Designing a minibinder against Desulfuromonas shikimate kinase

A methionine in a loop was the most distinctive residue of this site on Desulfuromonas shikimate kinase, a greasy side chain on a surface rich in leucines and arginines. The binder was a helical protein of 72 residues. All structures and binding effects here were computed rather than measured, and may be mistaken.

Target sequence: MTYKKIYFVGFMGSGKSTVGKLLADALGMGFIDLDDEVVKRQQRSINAIFREEGEDVFRRYESELLKEFSVKEGLVFSTGGGIIGSERNWQIMNSCGVVVFLACSWPTVLARLEGSSERPLVNQNDLESLKALYESRQELYRRADVQIDVDELTPEEVVLEIKQKLAQG

Starting binder: SELEELERVEDPEDMLRFARKYLAWVLYQFDGDFIFELAERFNEVSVDDEEKVRELWEEFKEYFRVALRYRR

This is the structural model for those sequences.
Amino acid sequence: MTYKKIYFVGFMGSGKSTVGKLLADALGMGFIDLDDEVVKRQQRSINAIFREEGEDVFRRYESELLKEFSVKEGLVFSTGGGIIGSERNWQIMNSCGVVVFLACSWPTVLARLEGSSERPLVNQNDLESLKALYESRQELYRRADVQIDVDELTPEEVVLEIKQKLAQG
Amino acid sequence: SELEELERVEDPEDMLRFARKYLAWVLYQFDGDFIFELAERFNEVSVDDEEKVRELWEEFKEYFRVALRYRR
Repeated sequence: MTYKKIYFVGFMGSGKSTVGKLLADALGMGFIDLDDEVVKRQQRSINAIFREEGEDVFRRYESELLKEFSVKEGLVFSTGGGIIGSERNWQIMNSCGVVVFLACSWPTVLARLEGSSERPLVNQNDLESLKALYESRQELYRRADVQIDVDELTPEEVVLEIKQKLAQG
Repeated sequence: SELEELERVEDPEDMLRFARKYLAWVLYQFDGDFIFELAERFNEVSVDDEEKVRELWEEFKEYFRVALRYRR
């Protein structure tokens, strides 16, 4: 394939790692989950890193890996929330590859969070805070080169749609 | 307090109930697929699979304690 790198962005629960692995396999590319790579490089769990150094340091490690991988080719990335908040990271992603936004509606995020559980999500204030976080992120994600609406689609269907859009342009 | 409530939980049913009660808050604090994936595993597990519930509970407790320490 002629593509150098593909970066997935999107809110938690949008399927970035699942879709990313499937796409990488379909295109004969490697797959990197940046959060997993931080864990691997630090030889500490995410919990340990957050406990010992805090969220900001974890997010900085993610950004450092993004820069490190910028010189490589043939990679698909699942990115975390800290990535989209940095203009420098956008410059790297835009210059090195294609950014794909997996757009998942709030009702779909909520449905996935509820899952098959019969236990209700009981704290409405916490749900409202999470929804506000979701809403605050949508404009940043829309900076992506490609948007895929993932509602009602299987991961395999999402991959097919991505491949179609990438062939167009 | 939430920490006192956490320390009292010993029964798998109460573990699942506790996780659901605080789930949205924990997701808000960590903002990442890794914690969303834990939430999905809690939703899928049977209360009768006590070993699996306890494994998920130990992981959840660590996130919850961190969230209390670094809450937004």

That methionine was target M12. The binder's second and third helices met it and target L113, while the fourth lay along target N47, F50 and R51. Substitutions always refer to the binder, and each trial was built on the best design so far.

Trial 1. R20->A/E37->M/N43->L/Y63->I was predicted to render the binder far less potent. Binder R20 and N43 had hydrogen-bonded to the backbone of target L113, which alanine and leucine side chains cannot do, and binder I63 kept little of the tyrosine's contact with target I46 and N47. Binder M37 found target I46, F50 and F58, but the whole pose had shifted, so no single cause stood out.

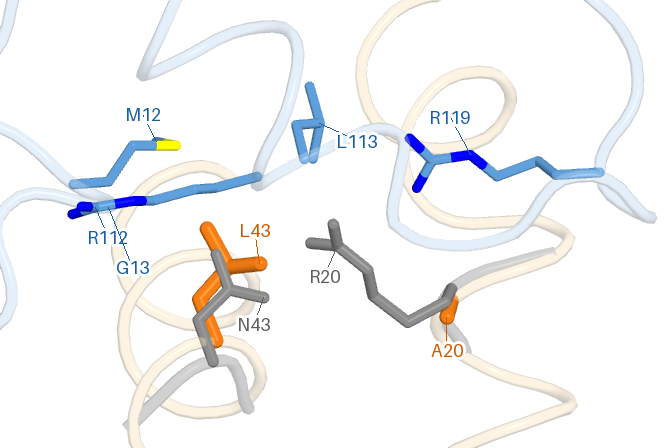
R20->A/N43->L near target M12, L113 and R119, with the old binder laid onto the new pose, old side chains gray, new ones orange and target residues blue. These views use one predicted model apiece and draw its polar contacts as dashes; the text counts only contacts that most of the models share.

Trial 2. Versus the best design so far, the E44->R variant was predicted to be about as good a binder. The glutamate had no steady contact, whereas the arginine hydrogen-bonded to the backbone of target R112. Binder L16 and R20 lost contacts with target L113, R119 and L121, perhaps cancelling the gain.

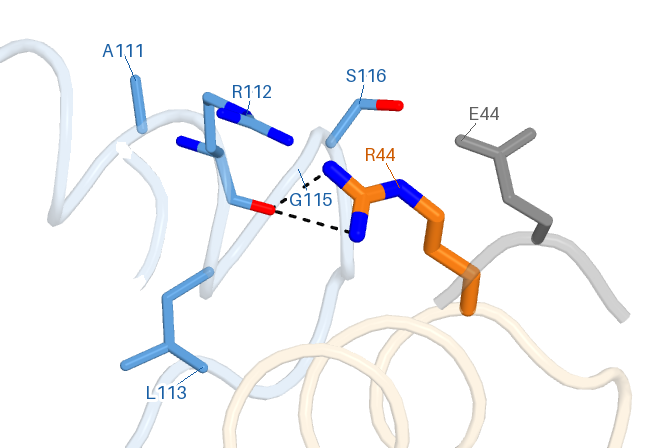
E44->R beside target A111, R112 and L113.

Trial 3. In the model, N43->Y appeared to compromise binding. The ring rested against target L113 and E114 but gave up the asparagine's hydrogen bond to the L113 backbone. Binder E13 and L16 also let go of target R119, suggesting that the added bulk disturbed this edge.

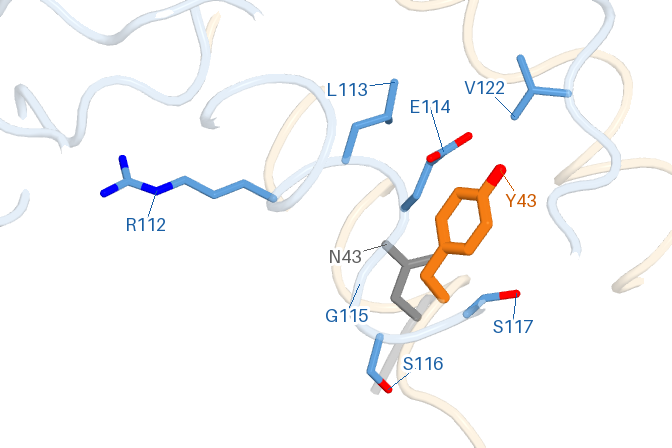
N43->Y beside target L113, E114 and G115.

Trial 4. R20->H/F36->L/N43->E rendered the binder much less potent in the prediction. No reliable pose emerged, so the new contacts were unknown. Binder R20 and N43 had bonded to the target backbone, and binder F36 had lain against target M12, G13, V109, R112 and L113; any of the three could have mattered.

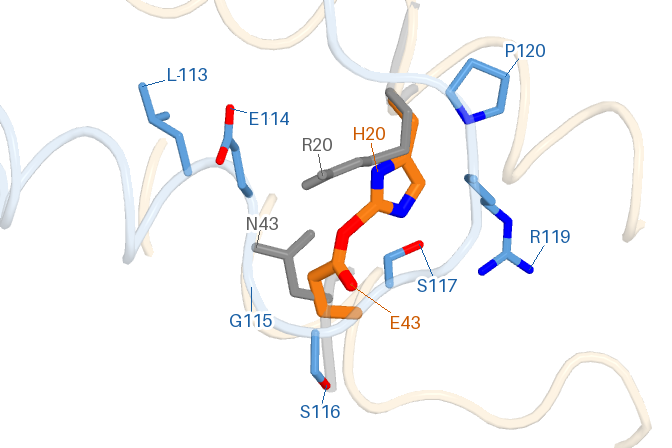
R20->H/N43->E with target L113, E114 and R119.

Trial 5. Against the best design so far, E2->R was expected to bind about equally well. The glutamate in the first helix had made no lasting contact, and the arginine only grazed target D126, probably too loosely to profit from the opposite charge.

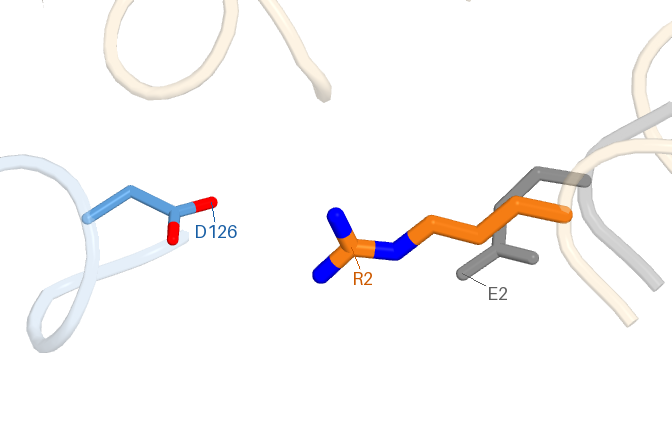
E2->R near target D126.

Trial 6. Y28->L appeared to weaken predicted binding. Leucine touched the same target residues as tyrosine, S129, L130 and L133, but binder D31 lost target M12 and L133, and binder F34 lost target F50. The larger ring may have helped to seat its neighbours.

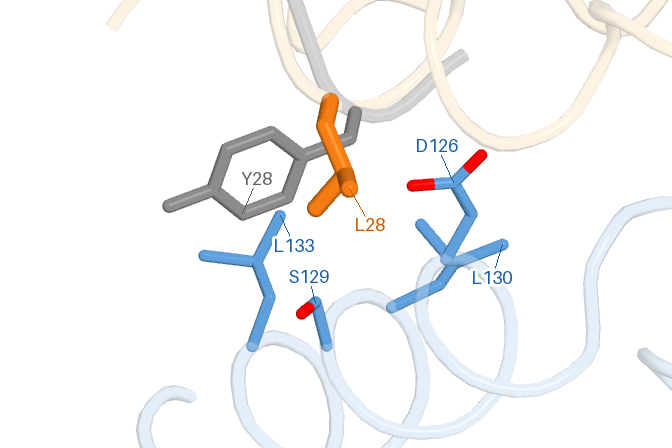
Y28->L against target S129, L130 and L133.

Trial 7. R20->K/D33->F/E44->V was predicted to make the binder less potent. Binder D33 had formed a salt bridge with target K16 and a hydrogen bond to the G13 backbone. Phenylalanine could do neither and lay instead among target I46, F50 and F58, plausibly a poor exchange. Binder K20 still bonded to the backbone of target L113, and binder V44 made no steady contact.

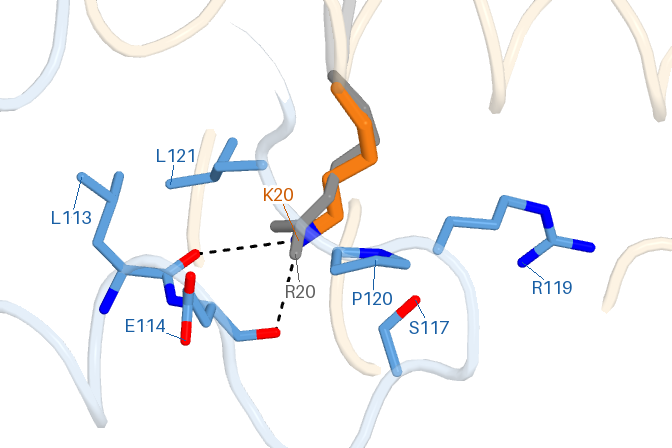
R20->K beside target L113, E114 and R119.

Trial 8. Compared with the best design so far, F34->M was modelled as the weaker binder. The phenylalanine had spanned target D35, I46 and F50, while methionine kept only I46. A broad, rigid ring probably covered this largely hydrophobic patch better than a flexible chain.

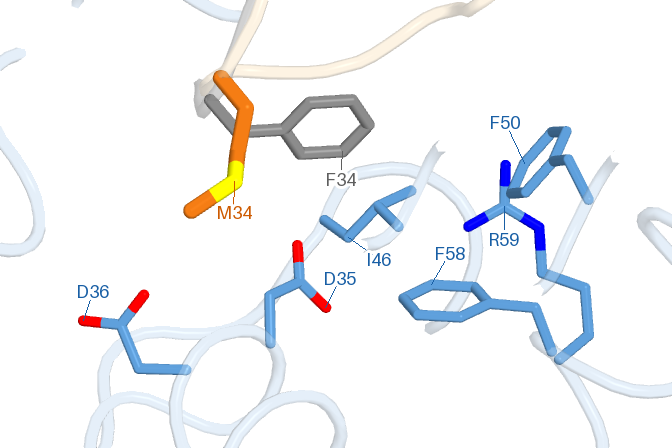
F34->M near target D35, I46 and F50.

Trial 9. By the calculation, E13->M/F34->E/E40->Q/V66->F appeared to impair binding. Binder E13 and E40 gave up salt bridges to target R119 and R112, although Q40 bonded to the R112 backbone. Binder E34 hardly reached target I46, consistent with a need for a ring there, and binder F66 kept the valine's partners. The individual effects could not be separated.

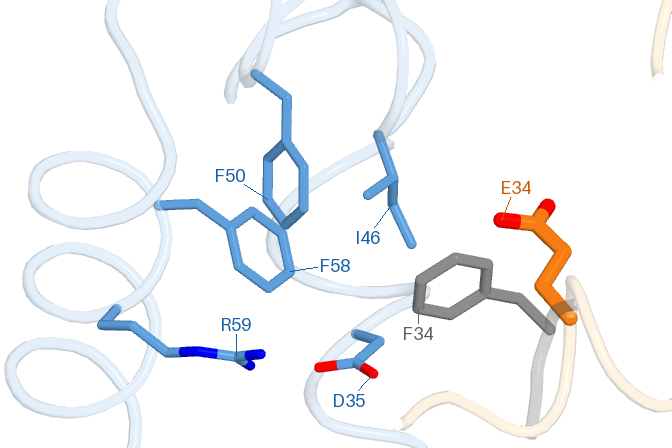
F34->E near target D35, I46 and F50.

Trial 10. F30->I/F36->G/E59->D left the binder far less potent in the model, which could not place it with confidence. Binder F30 had covered target F50, and glycine removed the F36 ring from beside target M12 and L113. Those losses seemed likelier causes than shortening binder E59, which had only brushed target N47.

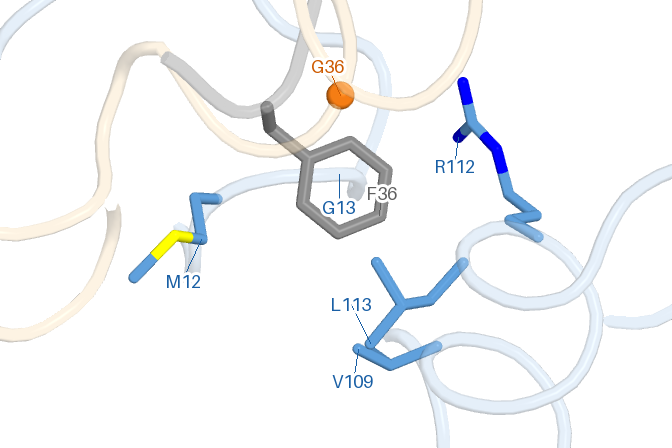
F36->G, laid onto the earlier design's pose, with target M12, V109, R112 and L113.

Trial 11. Versus the best design so far, the W25->F variant was predicted to be the stronger binder. Both rings leaned on target D126, so the contacts did not explain the gain, though the smaller one may have fitted more easily. F25 was carried forward.

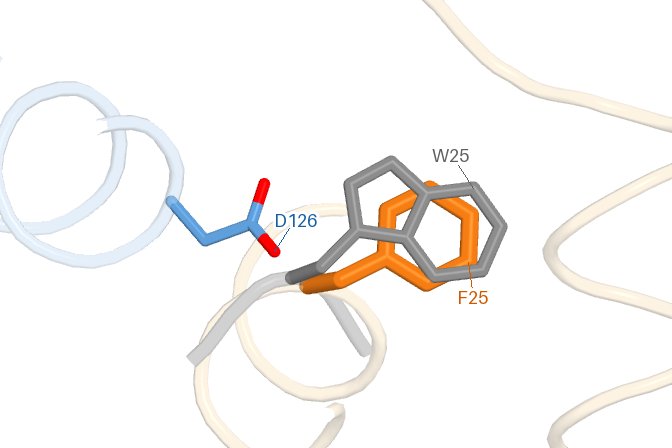
W25->F beside target D126.

Trial 12. In the prediction, I35->Y/N43->T/E62->D appeared to compromise binding severely. Binder T43 lost the asparagine's bond to the backbone of target L113, and binder R20 lost its own and sat near the like charge of target R119. Binder D62 kept the salt bridge to target R51, and Y35 made only glancing contact. The damage therefore seemed to lie around target L113.

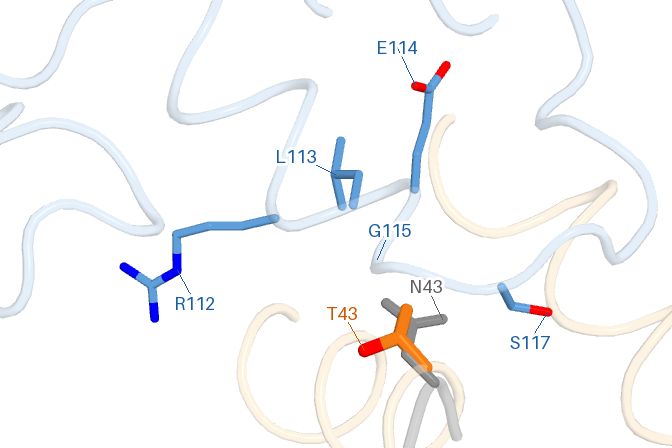
N43->T near target R112, L113 and G115.

Trial 13. E2->R/E44->R/V66->T was predicted to render the binder more potent. Binder R2 now formed a salt bridge with target D126, while R44 had no steady partner. Binder T66 kept the valine's packing against target F50 and R51, and its hydroxyl allowed a hydrogen bond to N47. Each arginine had been neutral alone in the starting design, but threonine was never tested alone, so the credit remained with the set. All three were kept.

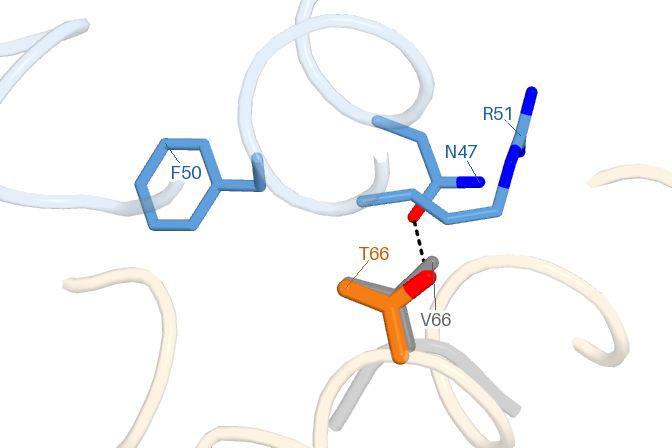
T66 from V66->T among target N47, F50 and R51.

Trial 14. Relative to the best design so far, L23->Q/I35->V/F36->W/E40->R was expected to be the stronger binder. Binder W36 met the same target residues as the phenylalanine, perhaps filling the space more fully. Binder Q23 and R40 touched the target only lightly, and V35 had no steady contact. Binder R44, however, gained hydrogen bonds to the backbone of target R112 and L113. No substitution was isolated, and all four were carried forward.

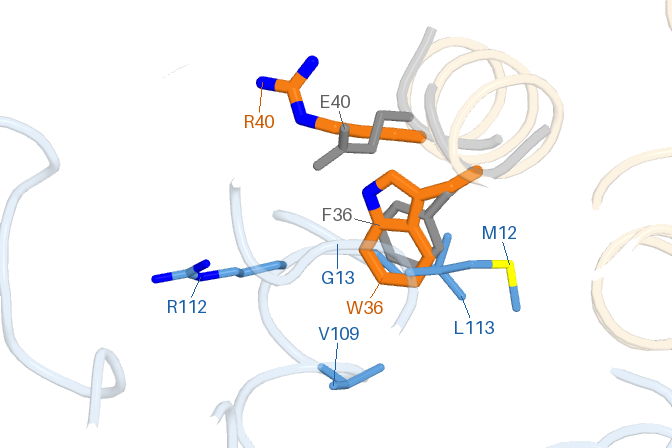
F36->W/E40->R with target M12, V109, R112 and L113.

Trial 15. F25->L/L27->M/F30->P/V35->W appeared to cut predicted binding sharply. No trustworthy pose remained. Binder L27 had nestled among target M12, L113 and L130, and binder F30 had contacted target F50 and the nearby R59. Proline removed that ring and could have distorted the helix, although the other substitutions may have contributed.

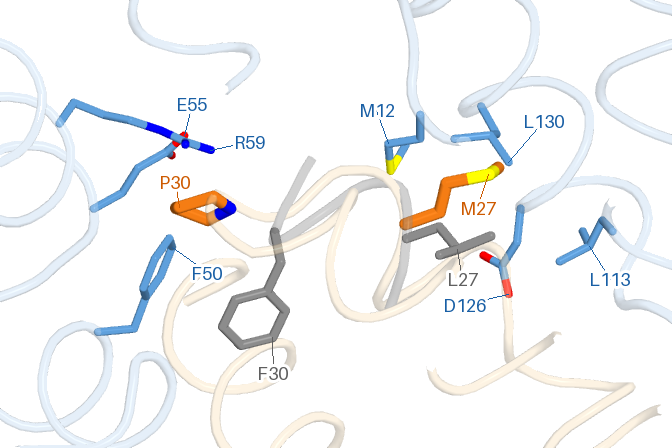
L27->M/F30->P, laid onto the earlier design's pose, with target M12, F50, R59 and L130.

Trial 16. A24->I/F25->H/F30->A made the binder far less potent in the calculation, again without a dependable pose. Isoleucine may have been too bulky where binder A24 and F25 lay against target D126, and alanine could not replace the F30 ring against target F50.

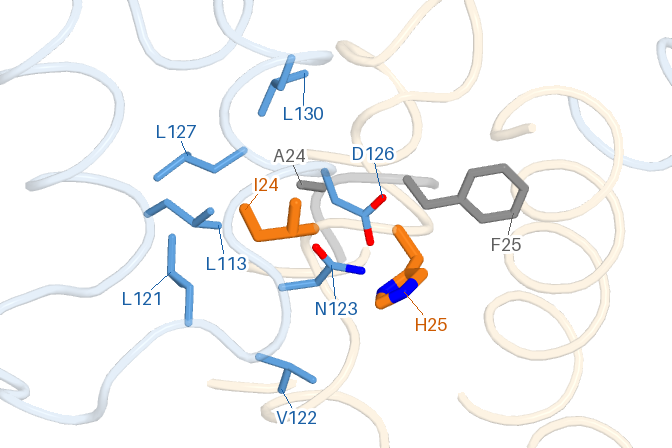
A24->I/F25->H near target D126, L127 and L130.

Trial 17. Beside the best design so far, F25->M was predicted to be a comparable binder. Methionine rested on target D126 as phenylalanine had, suggesting that this position did not require a ring. F25 stayed.

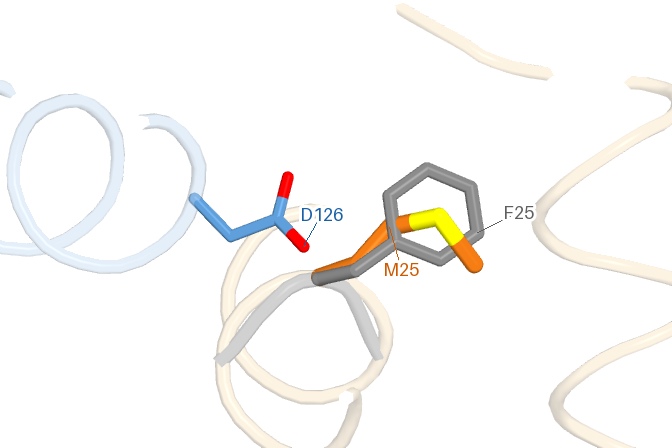
F25->M beside target D126.

Trial 18. In the model, R20->M appeared to be neutral. By then the arginine merely packed against target P120, and methionine moved to L121. With no polar bond left to lose, a long nonpolar chain evidently served as well. R20 stayed.

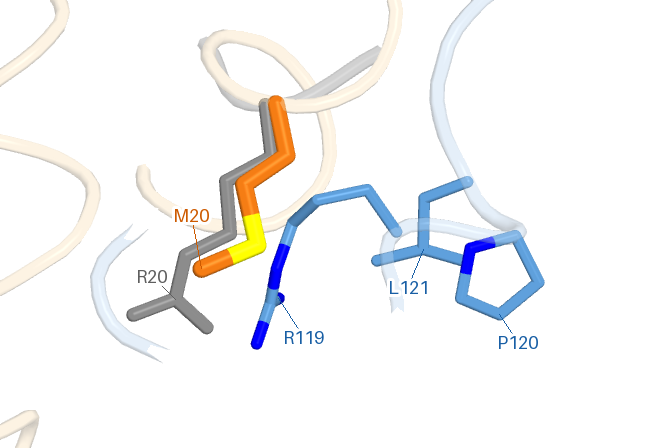
R20->M near target R119, P120 and L121.

The best design overall came from trial 14 and was predicted to bind far better than the start, with a confidently modelled interface. It carried E2->R/L23->Q/W25->F/I35->V/F36->W/E40->R/E44->R/V66->T.

Final binder: SRLEELERVEDPEDMLRFARKYQAFVLYQFDGDFVWELARRFNRVSVDDEEKVRELWEEFKEYFRTALRYRR

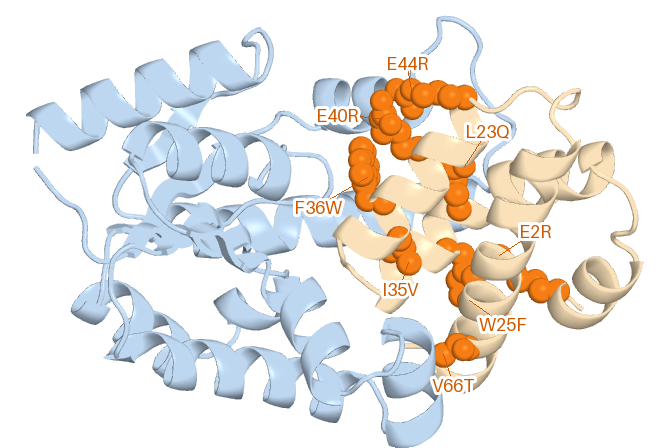
The final complex, target pale blue and binder pale orange, with side chains that differ from the start as orange spheres.

The predictions favored a hydrophobic centre, with binder L27 and a large aromatic at 36 against target M12 and L113, Y28 along target L130 and L133, and F30 and F34 on the patch around target I46 and F50. Single substitutions supported the rings at 28 and 34; the case for 27, 30 and 36 rested on contacts and combined changes. At binder position 25, phenylalanine was preferred to tryptophan, and methionine did about as well.

Around that centre, the favored design paired binder D31 with target R137, D33 with target K16, and R2 with target D126. Binder N43 and R44 bonded to the backbone around target L113, and T66 to target N47. The predictions argued against shrinking the central rings, trading binder D33 for a hydrophobe or replacing binder N43, though several of those changes were seen only in combination.